User: The target is a DUF493 domain-containing protein from Chitinophaga: MSTNANNANTGADPYENFRALLQKNVSFPCQYTFKFIVKVDDQKHDQVLAVFAGTDAQITENNSSQGKYRSFSVVVPVKDEEEVIRYYKEVSKIESVIML

The starting binder is an antibody Fv: VH: QVQLVESGGGVVRPGRSLRLSCAASGFTFRTYEMNWVRQAPGKGLEWVAYISPVDGLQYYRDSVKGRFTISRDDSKNTLYLQMNSLRTEDTAVYYCARREYEDDDSDGELTVKEVWGLGTTVTVSS VL: DIVMTQSPLSLSVTPGEPASISCRSSQSVVNFFGNILLDWYLQKPGHSPQLLIYLVSNRASGVPDRFSGSGSGTEYTLKISRVEAEDVGVYYCMQRIYGLFTFGQGTKLEIK

Where do they meet?

Advisor: VH covers the target's strands and its Ser64–Lys68 loop, while VL meets helical residues including Phe18, Leu21 and Tyr88. Numbering is sequential along each chain, and residues without VH or VL are the target's. Every structure and outcome here is computed, not measured. Each trial alters the template, the best design so far.

User: VH Asp103 hydrogen-bonds to Ser64 and the neighboring loop backbone. What does VH D103Y do?

Advisor: It is predicted to be neutral. Tyrosine rests against Ile37 and Leu100, perhaps offsetting the lost loop bonds.

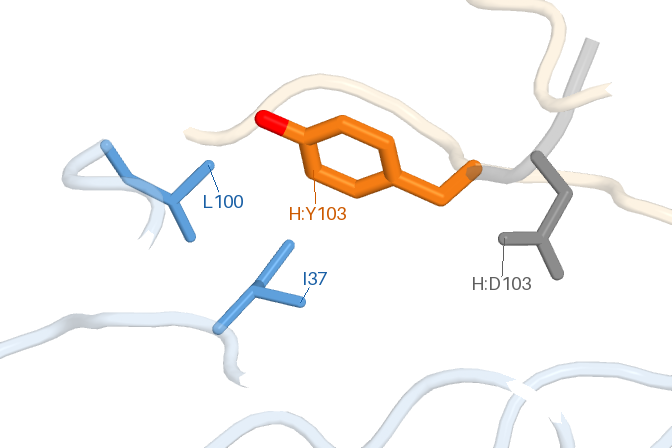
VH D103Y near Ile37 and Leu100, with the old side chain gray, the new one orange and target residues blue. Dashes in these pictures mark polar contacts in a single prediction; the discussion ignores those that don't recur across predictions.

User: VL Phe33 contacts Tyr88, Val91, Ser92 and Met99, and VL Leu100 meets Leu21. How about VL F33L with VL L100Y?

Advisor: Predicted binding is unchanged. The smaller leucine keeps Ser92 and Met99, and tyrosine keeps Leu21, which may suffice.

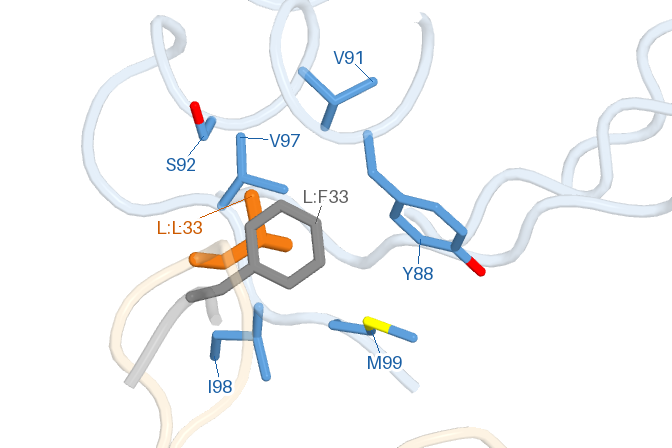
VL F33L beside Tyr88, Val91, Ser92 and Met99.

User: And VH V54Y with VH D107T? The valine touches Val75, and the aspartate grazes Lys68.

Advisor: The pair ranks about the same. Tyrosine retains Val75 and adds a hydrogen bond to Thr60, apparently worth little, while threonine stays peripheral.

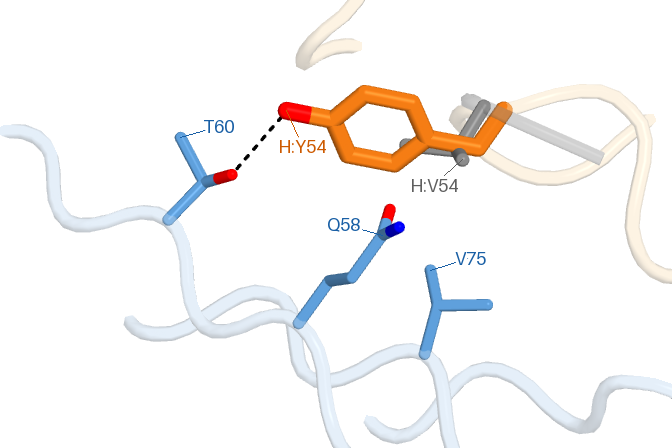
VH V54Y with Gln58, Thr60 and Val75.

User: VH Asp55 skims Gln31 and Val75, as VL Asn35 does Val97–Met99. What of VH D55N with VL N35D?

Advisor: The calculation has no preference. The new asparagine remains marginal, and the new aspartate hydrogen-bonds to Met99's backbone, possibly just replacing bonds to water.

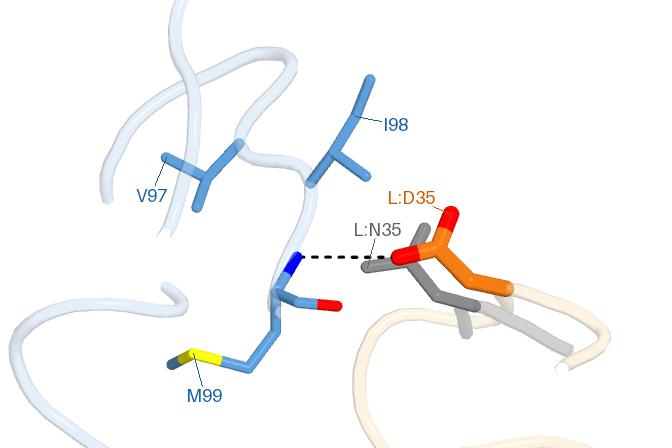
VL N35D beside Val97, Ile98 and Met99.

User: VL Phe32 lies against Tyr15, Phe18 and Tyr88. What if VL F32M accompanies VH D103A at the loop-binding aspartate?

Advisor: That is predicted to be neutral. The binder shifts, alanine meets Tyr69, and methionine adds Pro14 to the three aromatics. These contacts may balance the lost hydrogen bonds.

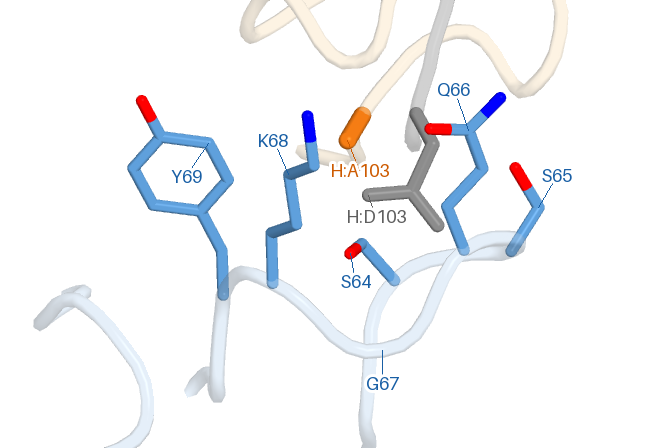
VH D103A alongside Ser64 through Tyr69.

User: What about VL N35R alone, where asparagine brushes Val97–Met99?

Advisor: It ranks level with the template. Arginine hydrogen-bonds to Val97's backbone and lies along Ile98, but immobilizing a flexible side chain may cancel the gain.

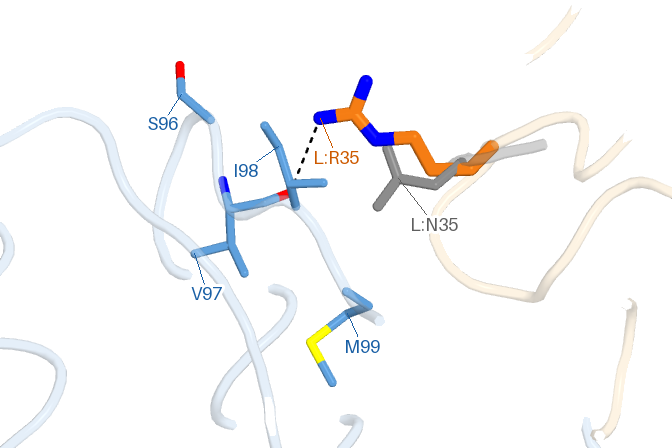
VL N35R near Ser96 through Met99.

User: VH Tyr59 touches Asn25 and Val26. How does VH Y59W fare with VL F33Y, at the Tyr88 patch?

Advisor: Predicted binding holds steady. Tryptophan meets Leu22 and Asn25, while the new tyrosine loses Val91 but hydrogen-bonds to Tyr88's backbone. Both sites seem to tolerate another aromatic.

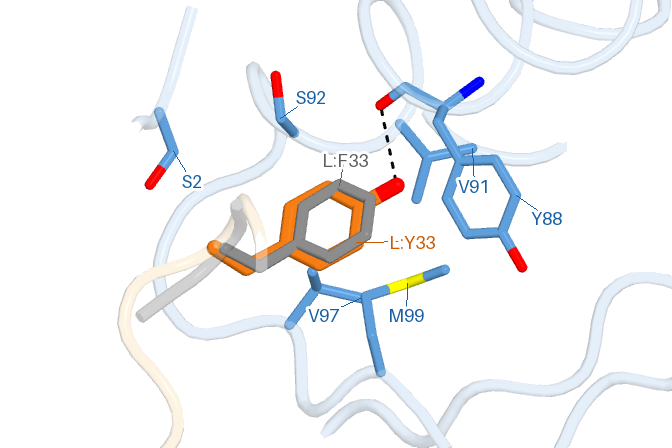
VL F33Y with Tyr88, Val91, Ser92 and Met99.

User: And VH D55S with VL R96G? The aspartate only grazes Gln31 and Val75, and the arginine the target's Leu100.

Advisor: This trial is predicted to be neutral. Neither replacement makes lasting contact, and there was probably little to lose.

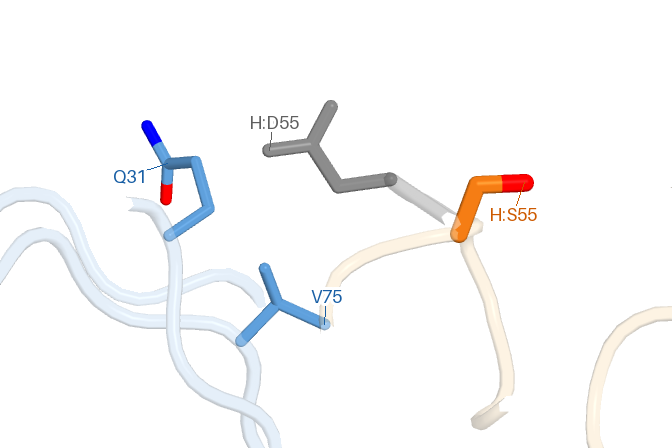
VH D55S near Gln31 and Val75.

User: VH Leu110 contacts Ile37 and Tyr69, its backbone also hydrogen-bonding to Tyr69. What does VH L110M do?

Advisor: It ranks about the same. Methionine touches both and reaches Ile98, but bonds to Tyr69 and from VH Glu102 to Ser65 disappear, suggesting an even trade.

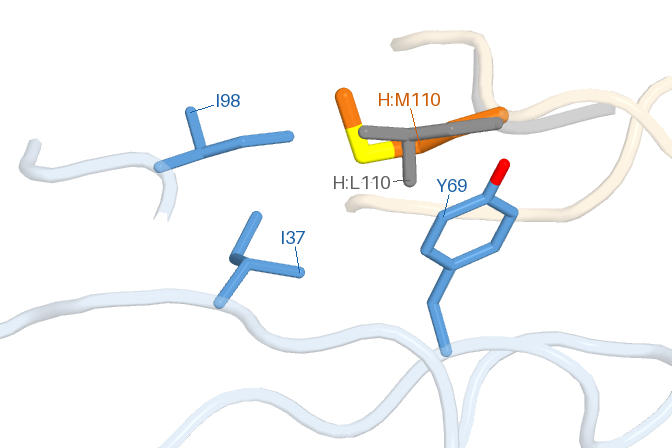
VH L110M among Ile37, Tyr69 and Ile98.

User: What about VH D103Q at the Ser64 loop, with VL L100F opposite Leu21?

Advisor: Predicted binding is unchanged. Glutamine contacts Ile37 and Ser64 and hydrogen-bonds to Ser71 and, backbone to backbone, Ser65. Phenylalanine spans Leu21 and Asn25. Losses elsewhere, including VH Tyr101 leaving Ile37, may offset this.

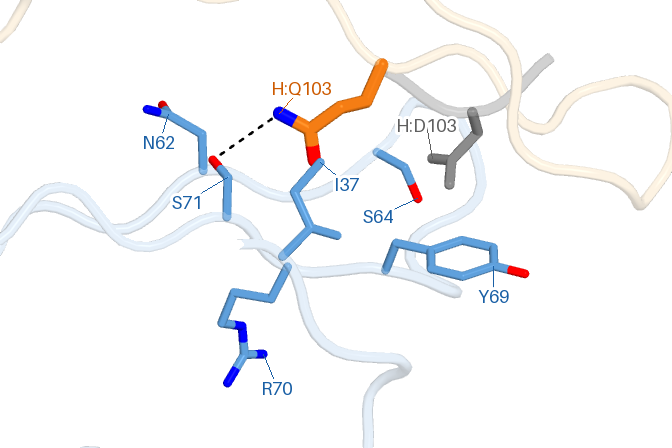
VH D103Q with Ile37, Ser64, Tyr69 and Ser71.

User: Suppose VH D55H, on the fringe of Gln31 and Val75, joins VL F33L at the Tyr88 patch?

Advisor: The calculation neither favors nor disfavors it. Histidine settles against Gln58 and Val75, perhaps compensating as leucine again gives up Tyr88 and Val91.

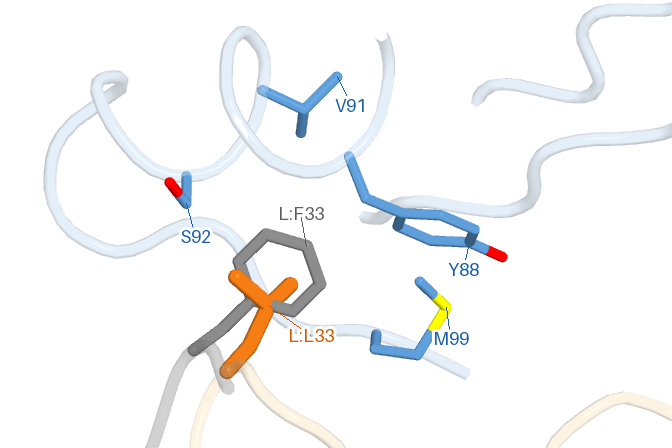
VL F33L near Tyr88, Val91, Ser92 and Met99.

User: VH Asp105 scarcely reaches Gln66. What of VH D105E with VL F32M, facing Tyr15, Phe18 and Tyr88?

Advisor: Predicted binding is improved, and both changes enter the template. Glutamate still only brushes Gln66, methionine holds Tyr15 and Phe18, and VH Lys65 gains a hydrogen bond to Asn25. These contacts don't clearly explain the gain, and neither change can be credited alone.

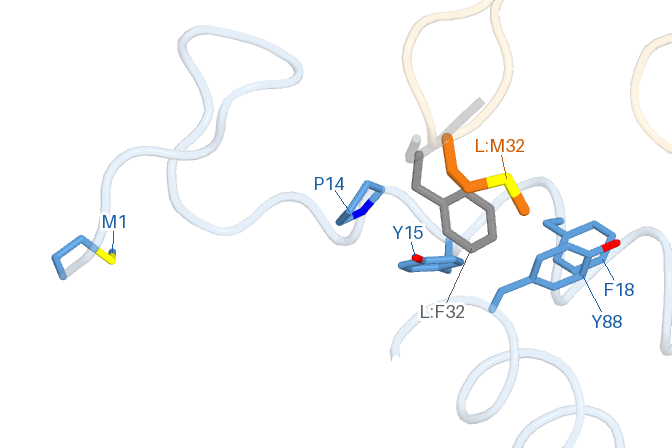
VL F32M with Pro14, Tyr15, Phe18 and Tyr88.

User: VL Met32 now touches Tyr15 and Phe18, and VL Leu55 the target's Leu100. How do VL M32I and VL L55M compare?

Advisor: Together they are predicted to be neutral. Isoleucine adds Tyr88 and the new methionine moves to Ile98, plausibly exchanging similar nonpolar contacts.

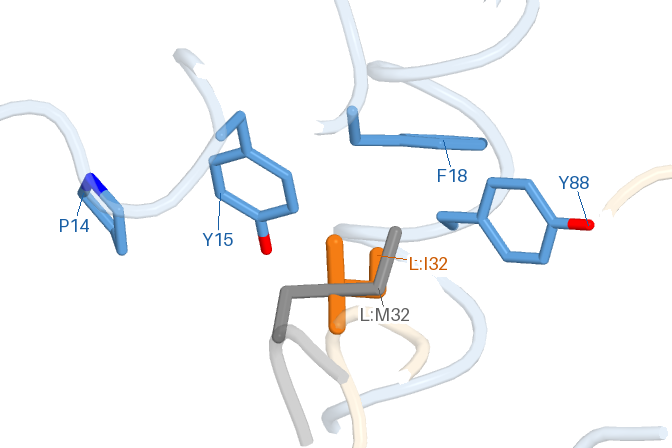
VL M32I beside Pro14, Tyr15, Phe18 and Tyr88.

User: VH Asp103 still holds the Ser64 loop, and VL Asn35 now hydrogen-bonds to Met99's backbone. What about VH D103V with VL N35R?

Advisor: The pair ranks far better and becomes the template. The binder repositions, valine sits against Ile37 and Tyr69, and arginine keeps the Met99 bond. VH Glu105 gains hydrogen bonds to Ser64 and Ser65, while VH Ser52 leaves Thr33.

Valine may suit the nonpolar patch once the longer glutamate can take over the loop, which would fit the neutral replacements of VH Asp103 made alongside VH Asp105. VL N35R alone was neutral, but on an earlier template, so its share is unresolved.

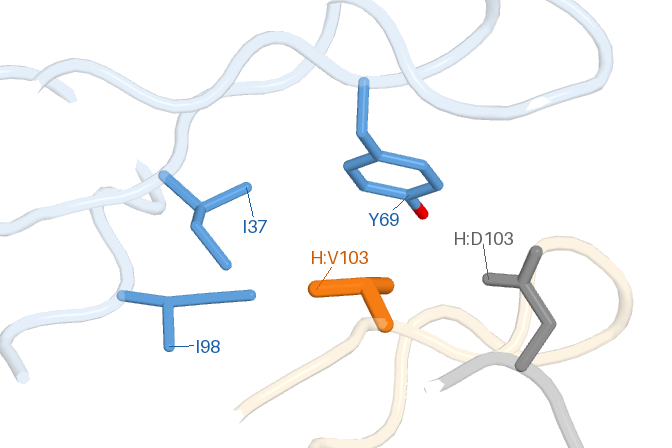
VH D103V with Ile37, Tyr69 and Ile98.

User: With VH Ser52 lacking a stable contact, what does VH S52R do?

Advisor: It is predicted to boost binding and is kept. Arginine lies against Tyr32 and hydrogen-bonds to Thr33's backbone, and VH Asp55 now engages both residues. Securing this strand probably outweighs VL Arg35 losing its Met99 bond.

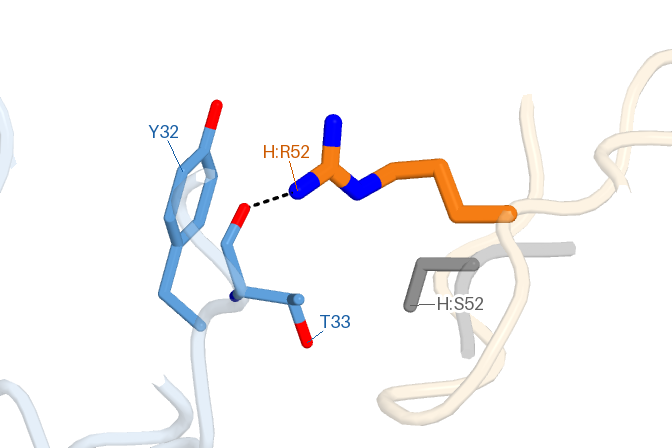
VH S52R beside Tyr32 and Thr33.

User: VH Val54 meets Val75, while VH Asp55 contacts Gln31 and Tyr32 and hydrogen-bonds to Thr33. What about VH V54L with VH D55S?

Advisor: The calculation disfavors it, so the template stands. Leucine keeps Val75, but serine disengages and VH Arg52 slips off Tyr32. Losing the aspartate is the likelier cause, though it isn't isolated. Its earlier replacements were tolerated when it hardly reached the target.

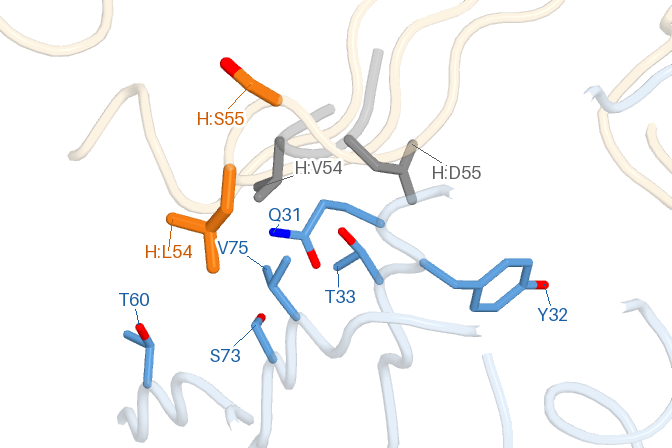
VH V54L and VH D55S near Gln31, Tyr32, Thr33 and Val75.

User: Which design is best overall?

Advisor: The one carrying VH S52R, D103V and D105E with VL F32M and N35R. It ranks far better than the start, with a confidently predicted interface: VH: QVQLVESGGGVVRPGRSLRLSCAASGFTFRTYEMNWVRQAPGKGLEWVAYIRPVDGLQYYRDSVKGRFTISRDDSKNTLYLQMNSLRTEDTAVYYCARREYEVDESDGELTVKEVWGLGTTVTVSS VL: DIVMTQSPLSLSVTPGEPASISCRSSQSVVNMFGRILLDWYLQKPGHSPQLLIYLVSNRASGVPDRFSGSGSGTEYTLKISRVEAEDVGVYYCMQRIYGLFTFGQGTKLEIK

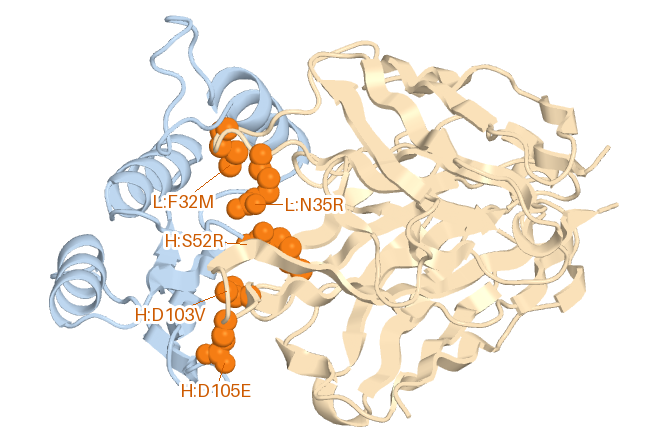
The final complex, with the target pale blue, the binder pale orange and changed side chains as orange spheres.

User: What does this target want from a binder?

Advisor: The predictions favor hydrogen-bonding partners for the Tyr32–Thr33 strand, namely VH Arg52, the only gain isolated by a single change, and VH Asp55. In combination, they favor compact, nonpolar VH Val103 against Ile37 and Tyr69, long, acidic VH Glu105 at the Ser64–Lys68 loop, and VL Arg35, whose role is unclear. Hydrophobic or aromatic side chains at VL 32, 33, 98 and 100 cover the helices, with some latitude in shape at VL 32, 33 and 100.

Avoid shortening VH Asp55 once it engages the strand, and don't assume an extra contact improves predicted binding. A change that is neutral on one template may matter on another.